# Design review: a minibinder for the TadZ/CpaE ATPase

The target was TadZ/CpaE from Actinomycetes, a type II/IV secretion system ATPase associated with Flp pilus assembly. The sequence used may represent a single domain.

Target sequence: MAGSRGKRSGTVVTVFAAKGGCGKTTFATNLAIALHANGARRTCLVDLDLNFGDLAATLTLQPHRALADSLPLSQRAVWSHTSIATYRPGLDCVLAPVRPGAAERIPATQVRALLTLLPTLYEYVVIDTPAQLSTHVLAAFDYSHHHVLLTTPERPALKNLRNTLDMLDLLAFGQTSRSIVVNRANGHAGITAEDIDGVVRNPIAAYLPSTWELSASVNRGVPLAESAPGHPFSLAVRRFADTRIRGGEVVAVNQETGREPPPG

Starting binder, 73 residues: MSKFREEFLKALLAVEEGRDSEVVDLLKKAKKFYIEEGLGDFKKFLEKFLRVFSPYADEEVLKRFEEALKKVK

In silico complex, binder last:
Amino acid sequence: MAGSRGKRSGTVVTVFAAKGGCGKTTFATNLAIALHANGARRTCLVDLDLNFGDLAATLTLQPHRALADSLPLSQRAVWSHTSIATYRPGLDCVLAPVRPGAAERIPATQVRALLTLLPTLYEYVVIDTPAQLSTHVLAAFDYSHHHVLLTTPERPALKNLRNTLDMLDLLAFGQTSRSIVVNRANGHAGITAEDIDGVVRNPIAAYLPSTWELSASVNRGVPLAESAPGHPFSLAVRRFADTRIRGGEVVAVNQETGREPPPG
Amino acid sequence: MSKFREEFLKALLAVEEGRDSEVVDLLKKAKKFYIEEGLGDFKKFLEKFLRVFSPYADEEVLKRFEEALKKVK
């Protein structure tokens, strides 16, 4: 019975933060590790920070083109402005190009083509975005099954998150799954949970601790979710992946429940 | 998928890519679909959108987008 089961499209997750320096790339990387589940789920991590992306350096990656070379010619054009590298078996990274002395701009149409192709190749696609709500980032939101919005417990960061939420609502993204993640939640005492709720006015899906081990993991090029799966940060990311992306997405994908007869 | 969102995002893309000749027509289509989809008052949407979008936008892109909006009746 070779059915549609073998053709199921992958789950696309966009990770966004309106302010730089809040740990977005670190979170996206560790989320991809958690979703990959030691090779059980083919996963792709996409670096959409076209001007300042350093995912390759963060993970000590060497780009190659083996995946692109195995595709039909028309699909190979999708890679003309990007590189791909394998971090672990079944976990690939799409990297922003780096050209000496010149900024490079990838057309939004090519970003859309990439986001159409990747879910046919991977079970999970995690997109790490820049802080600007450019048309590239809006395209990522448009193609995503999950919007993960990262912030920190600082009033300027919370206000920027509120603005992002308002924008997504105005653009009719209200039906897409949305998860708010507060990073560095063990920070200063000046911002309470009630303060966060008062500004954000949306449920918080996860609180992530701040820890020196995260900086060390970045310097070593081995994400904390991989090197120390029992660390509180790693556990929080895995719990988020399991409850909000896998469990919530499985529920969302199965909302029609077409295989089982409905009650009554 | 919202036809309003589709046309509105095309207009933003056109502004960012410097295809200003397309922007007014795209915005008129977005307005039409906004009304047809029952989403509310398009002028109020634009006021809120510009307020929220301006902290994220390149200043030149924002100015060209606002100029195109003046031509949408």

The target's site was largely helical. Leu138, Met167, Leu170 and Leu171 offered a hydrophobic surface, accompanied by polar residues such as Arg112, Thr135 and Asp142. The binder met it with helices 1 and 3.

All structures and shifts in binding described here were computed, and none was measured. Each trial was built on and compared with the best design up to that point, called the reference.

## Helix 1 and the target's charged residues

Trial 1 made the change R5K. The binder's Arg5 formed a salt bridge with target Asp142, hydrogen-bonded to the backbone of Leu171 and Ala172, and lay against Leu171 and Phe173. The change amounted to a downgrade in predicted binding and was discarded. Lysine kept only the salt bridge and the Phe173 contact. Charge alone was apparently insufficient, perhaps because arginine's broad guanidinium group can reach several partners at once.

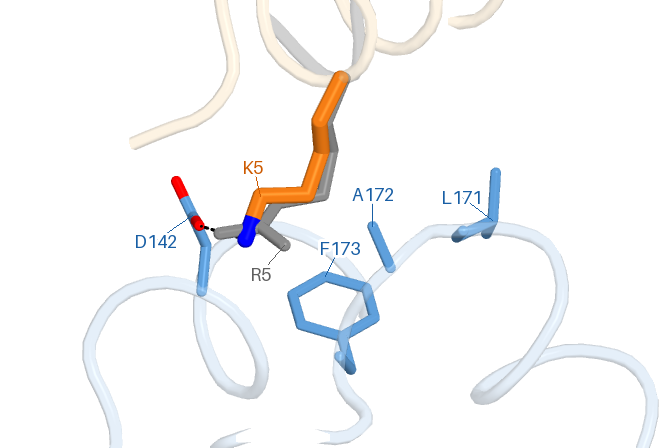
R5K beside target Asp142, Leu171, Ala172 and Phe173, with the old side chain gray, the new one orange and the target's residues blue. These views use one predicted model apiece and draw its polar contacts as dashes; the text follows the consensus of the predictions, so the two can differ.

Trial 2 introduced L13E, replacing a helix 1 leucine that rested on target Ala108. With L13E, predicted affinity rose, and this design became the reference. Glutamate kept that contact, reached target Thr135 and formed a salt bridge with Arg112. Pairing with this nearby positive charge probably supplied the gain.

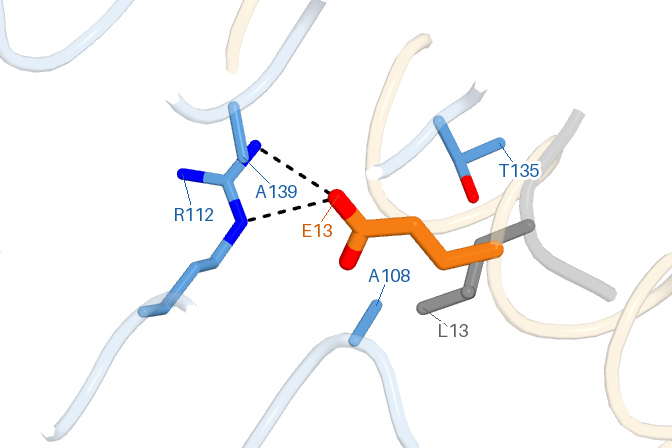
L13E with target Ala108, Arg112, Thr135 and Ala139.

Trial 3 combined R5K, L12Q and V52I. In the binder, Arg5 held its network around target Asp142, Leu12 grazed target Thr135 and Leu138, and Val52 in helix 3 sat on target Met167 and Leu170. Following these changes, the binder was expected to bind far less tightly, so the reference stood. Lys5 again lacked the backbone hydrogen bonds, Gln12 met target Thr135, and Ile52 touched target Asn163, Asp166 and Met167. Binder Phe49 also lost target Leu171. R5K likely contributed, although the individual shares were not resolved.

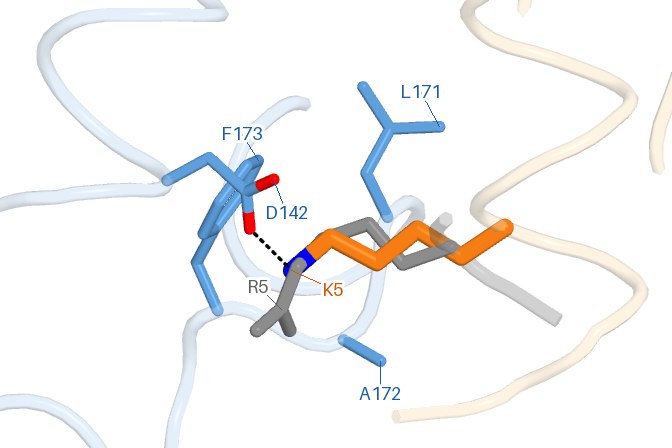
R5K with target Asp142, Leu171, Ala172 and Phe173.

## Helix 3 along target Met167 and Leu170

Trial 4 tested K48R, at a lysine lying against target Leu170. The variant brought no predicted gain or loss and was not adopted. Arginine made the same contact, suggesting that either side chain's aliphatic stem could cover the leucine.

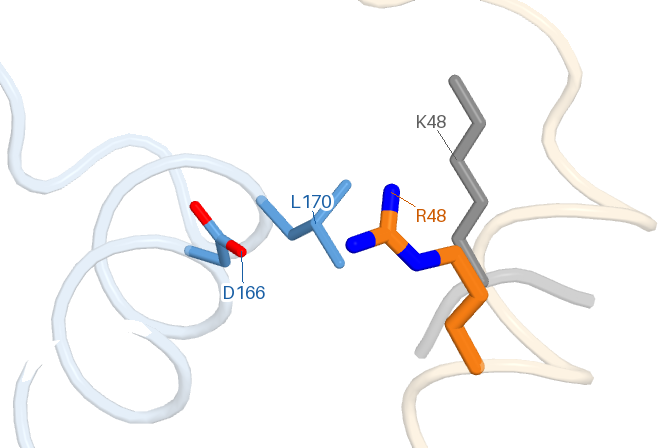
K48R with target Asp166 and Leu170.

Trial 5 paired V52E with F53L. Both original residues touched target Met167, and the valine also reached Leu170. When the pair was tried, modelled binding held roughly steady, and the reference was retained. Binder Glu52 still contacted Met167, while Leu53 only brushed it. In this pose, that stretch of helix 3 seemed fairly tolerant.

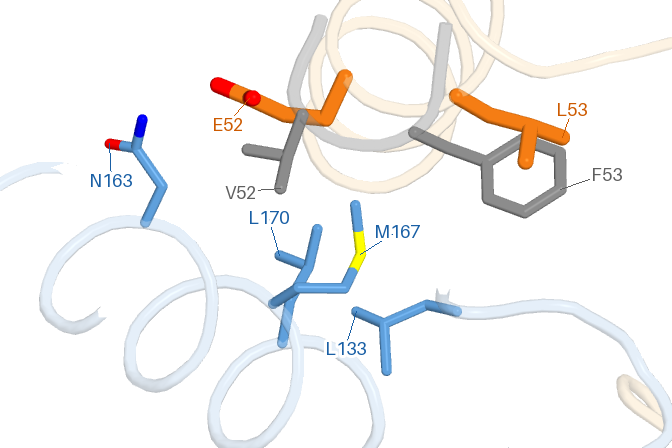
V52E and F53L with target Leu133, Asn163, Met167 and Leu170.

## Across the two-helix face

Trial 6 combined E13F, E17G and F49I. Binder Glu13 paired with target Arg112, Glu17 touched target Pro107 and hydrogen-bonded to the Ala108 backbone, and Phe49 covered target Met167 and Leu171. For this variant, binding was predicted to deteriorate, and it was set aside. Phe13 kept its predecessor's neighbours and added target Ala139, but could form no salt bridge. Gly17 made no lasting contact, while Ile49 added target Leu170. The extra hydrophobic contact may have failed to repay the lost polar bonds, and glycine can also destabilize a helix.

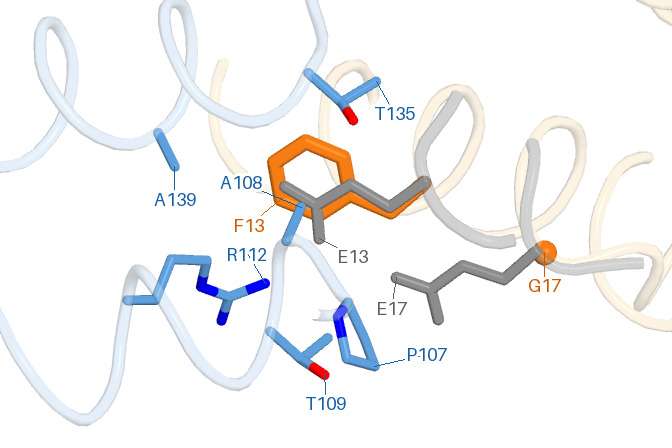
E13F and E17G with target Pro107, Ala108, Arg112, Thr135 and Ala139.

Trial 7 introduced M1P, F45N and Y56H. The binder's terminal Met1 grazed target Asp142. In helix 3, Phe45 lay on target Leu170 and Leu171, and Tyr56 on target Gln132 and Leu133. The set amounted to an upgrade in predicted binding, and all three changes entered the reference. The binder shifted on the target, bringing its loop residue Leu39 onto target Ala172. Pro1 had no stable contact, Asn45 kept only Leu170, and His56 met target His136. The new seating may have mattered more than any single contact, and no one change could be credited.

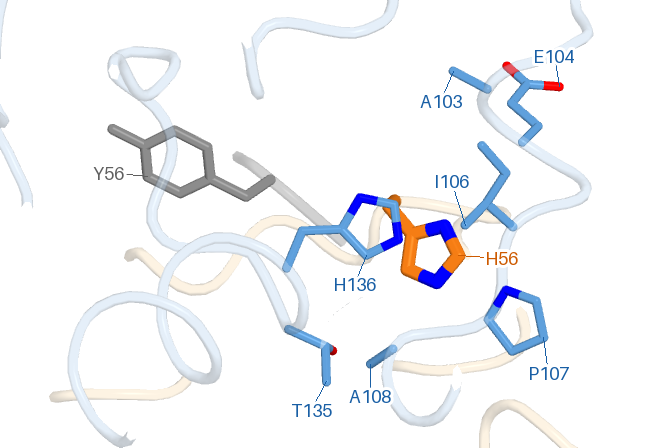
Y56H, with the old binder laid onto the new pose, near target Pro107, Ala108, Thr135 and His136.

Trial 8 tested L12F, at a helix 1 leucine that scarcely reached target Leu138. With L12F, computed affinity fell, and leucine stayed. The ring settled against target Thr135 and Leu138, and new hydrogen bonds to the target backbone appeared elsewhere, though binder Glu13 lay less closely against target Arg112. These contacts did not clearly explain the decline.

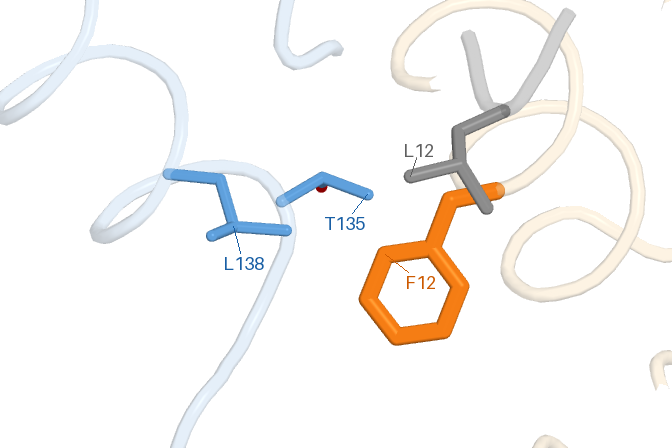
L12F with target Thr135 and Leu138.

Trial 9 combined E13D, L46M and H56Y. Binder Glu13 touched target Ala108, Thr109 and Thr135 while pairing with Arg112. In helix 3, Leu46 skimmed target Leu171 and His56 rested on target His136. Following these changes, the binder was expected to hold less tightly, and none was kept. Asp13 lost the salt bridge, and Met46 only brushed target Leu170. Tyr56 touched target Leu133 and made hydrogen bonds with Gln132 and Asn160. Aspartate, one carbon shorter than glutamate, plausibly had the charge but lacked the reach.

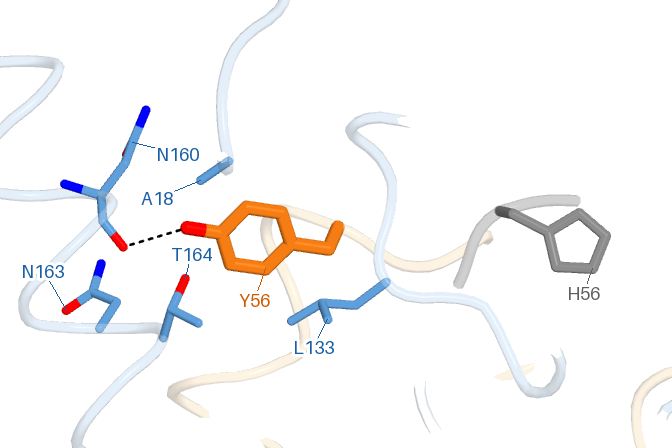
H56Y, with the old binder laid onto the new pose, near target Leu133, Asn160 and Asn163.

Trial 10 paired F8I with E13Q in helix 1. Phe8 lay on target Leu171, and Glu13 held the salt bridge to target Arg112. This variant was one to drop, with far worse predicted binding. Ile8 hardly reached Leu171, and neutral Gln13 touched only target Thr109. Weakening a hydrophobic contact while removing a charge pair probably accounted for the size of the loss.

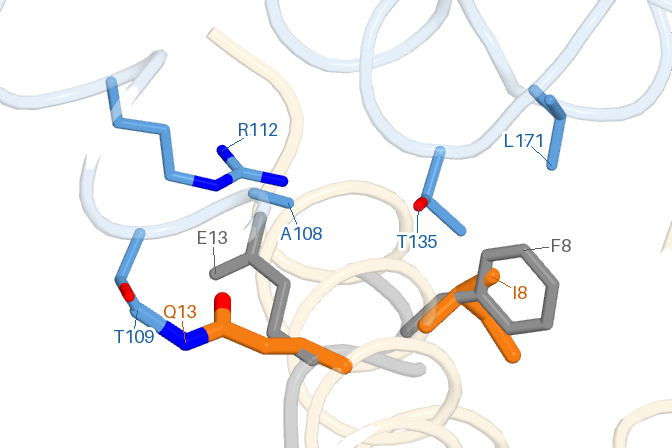
E13Q and F8I with target Ala108, Thr109, Arg112, Thr135 and Leu171.

Trial 11 made the change N45Q, at the helix 3 asparagine touching target Leu170. When it was tried, modelled binding dropped, so asparagine remained. The longer glutamine touched the same leucine, and the contacts offered no explanation.

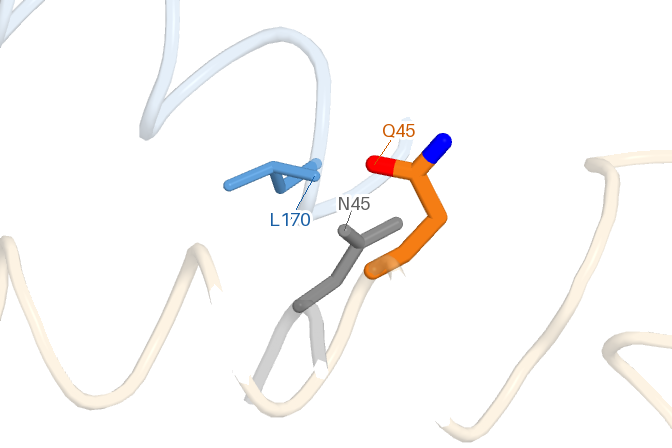
N45Q with target Leu170.

Trial 12 combined E13D, V52I and H56Y, at residues that engaged target Arg112, Met167 and His136, respectively. For this variant, binding was expected to weaken, and the reference stood. Asp13 again formed no salt bridge. Ile52 added target Asn163 and Asp166, and Tyr56 lay on target Gln132 and Leu133. The shortened acid was a likely cause, but E13D had been accompanied by H56Y both times, so their effects could not be separated.

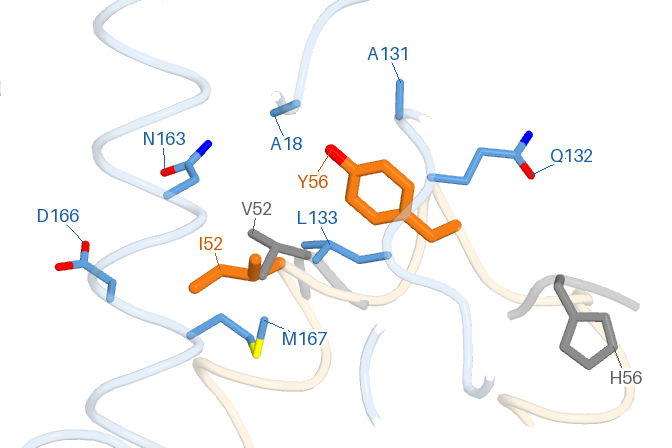
H56Y and V52I, with the old binder laid onto the new pose, near target Gln132, Leu133, Asn163, Asp166 and Met167.

## The start of helix 1 and target Leu171 to Phe173

Trial 13 tested R5M. In this reference, binder Arg5 paired with target Asp142, hydrogen-bonded to the Ala172 backbone and leaned on Phe173. The change amounted to a large downgrade in predicted binding and was rejected. The pose shifted, and methionine touched target Leu138, Asp142, Leu171 and Phe173 without either polar bond. Together with R5K, this suggested that both the charge and the hydrogen bonding of arginine mattered.

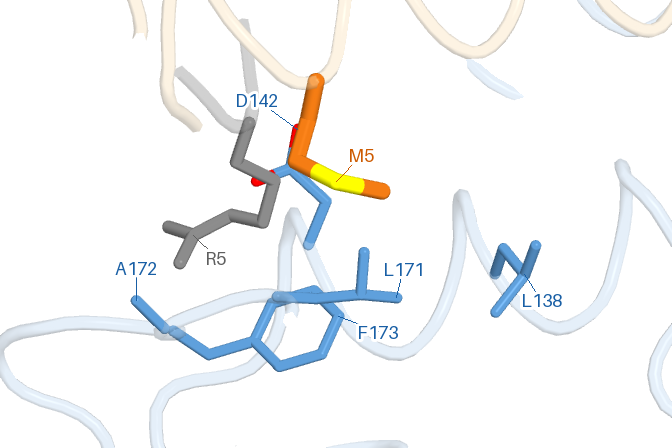
R5M with target Leu138, Asp142, Leu171, Ala172 and Phe173.

Trial 14 paired F4Y with F53L. Binder Phe4 sat against target Leu171 and Ala172, while Phe53 now rested on target Ser134. With this pair, predicted affinity fell sharply, and both phenylalanines stayed. Tyr4 lost Ala172, and Leu53 merely grazed target Leu133. The added hydroxyl may have suited its nonpolar surroundings poorly. However, F53L had been tolerated only in an earlier pose and alongside V52E, so F4Y could not be blamed alone.

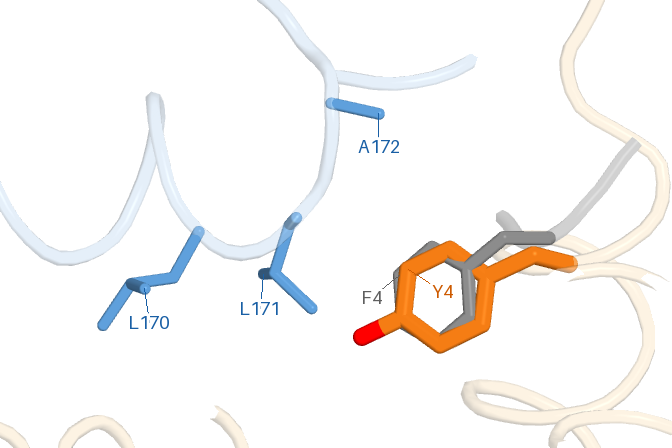
F4Y with target Leu170, Leu171 and Ala172.

## The margins of the hydrophobic surface

Trial 15 introduced S2I and E16F. Binder Ser2, just ahead of helix 1, brushed target Ala172, and Glu16 hydrogen-bonded to target Thr135. Following these changes, the binder was expected to bind about as tightly as the reference, which was retained. Ile2 settled onto Ala172, and Phe16 touched Thr135 without the hydrogen bond. Added nonpolar contact may have offset that loss.

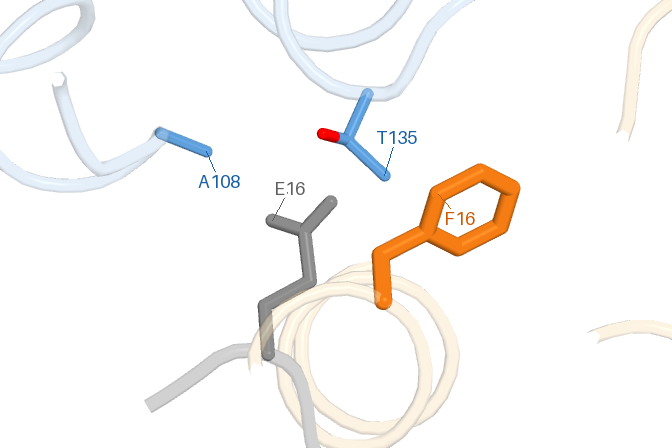
E16F with target Ala108 and Thr135.

Trial 16 paired V52L with K71A. Binder Val52 touched target Met167, while Lys71 in helix 4 had no persistent contact with the target. This variant was a keeper, predicted to bind better, and became the reference. Leu52 spanned target Asn163 and Met167. Binder Phe53 and His56 also gained contact with Met167, and Phe49 with target Leu170. Since Ala71 stayed out of the interface, a closer fit around Leu52 was the likelier explanation, although neither change was tested alone.

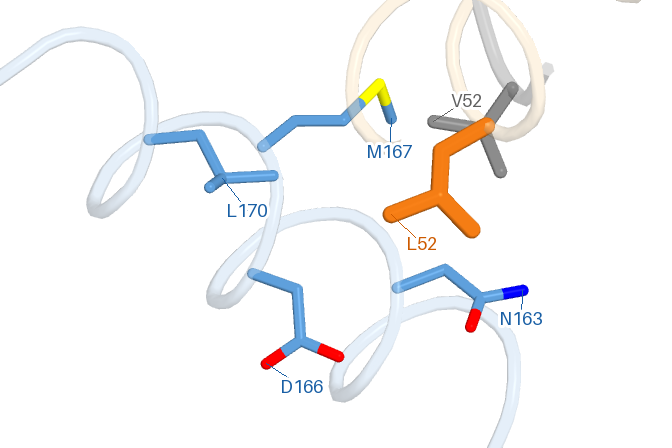
V52L, with the old binder laid onto the new pose, near target Asn163, Asp166, Met167 and Leu170.

## The whole interface

The best design came from trial 16 and carried M1P, L13E, F45N, V52L, Y56H and K71A. It was predicted to bind far better than the start, and its interface was modelled with confidence.

Final sequence: PSKFREEFLKALEAVEEGRDSEVVDLLKKAKKFYIEEGLGDFKKNLEKFLRLFSPHADEEVLKRFEEALKAVK

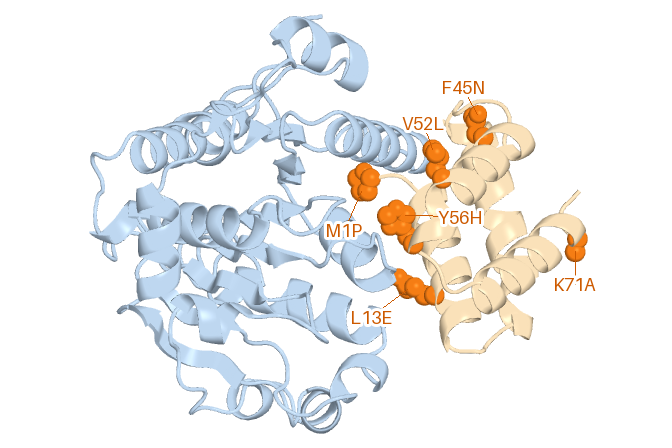
The final complex, with the target pale blue, the binder pale orange and the side chains that differ from the start shown as orange spheres.

The predictions favored two charged anchors on binder helix 1, each supported by a single-change trial: arginine at position 5 for target Asp142 and the backbone around Ala172, and glutamate at position 13 for target Arg112. They also favored hydrophobic cover over target Met167, Leu170 and Leu171, supplied by binder Phe4, Phe8, Phe49, Leu52 and Phe53, although that evidence came from combined changes. Binder Asn45 and His56 belonged to a favorable set, while position 48 accepted lysine or arginine.

The predictions argued against lysine or methionine at binder position 5, phenylalanine at 12 and glutamine at 45. Every combination that shortened or neutralized Glu13 also fared worse, and added hydrophobic contact did not rescue the designs that gave up either salt bridge.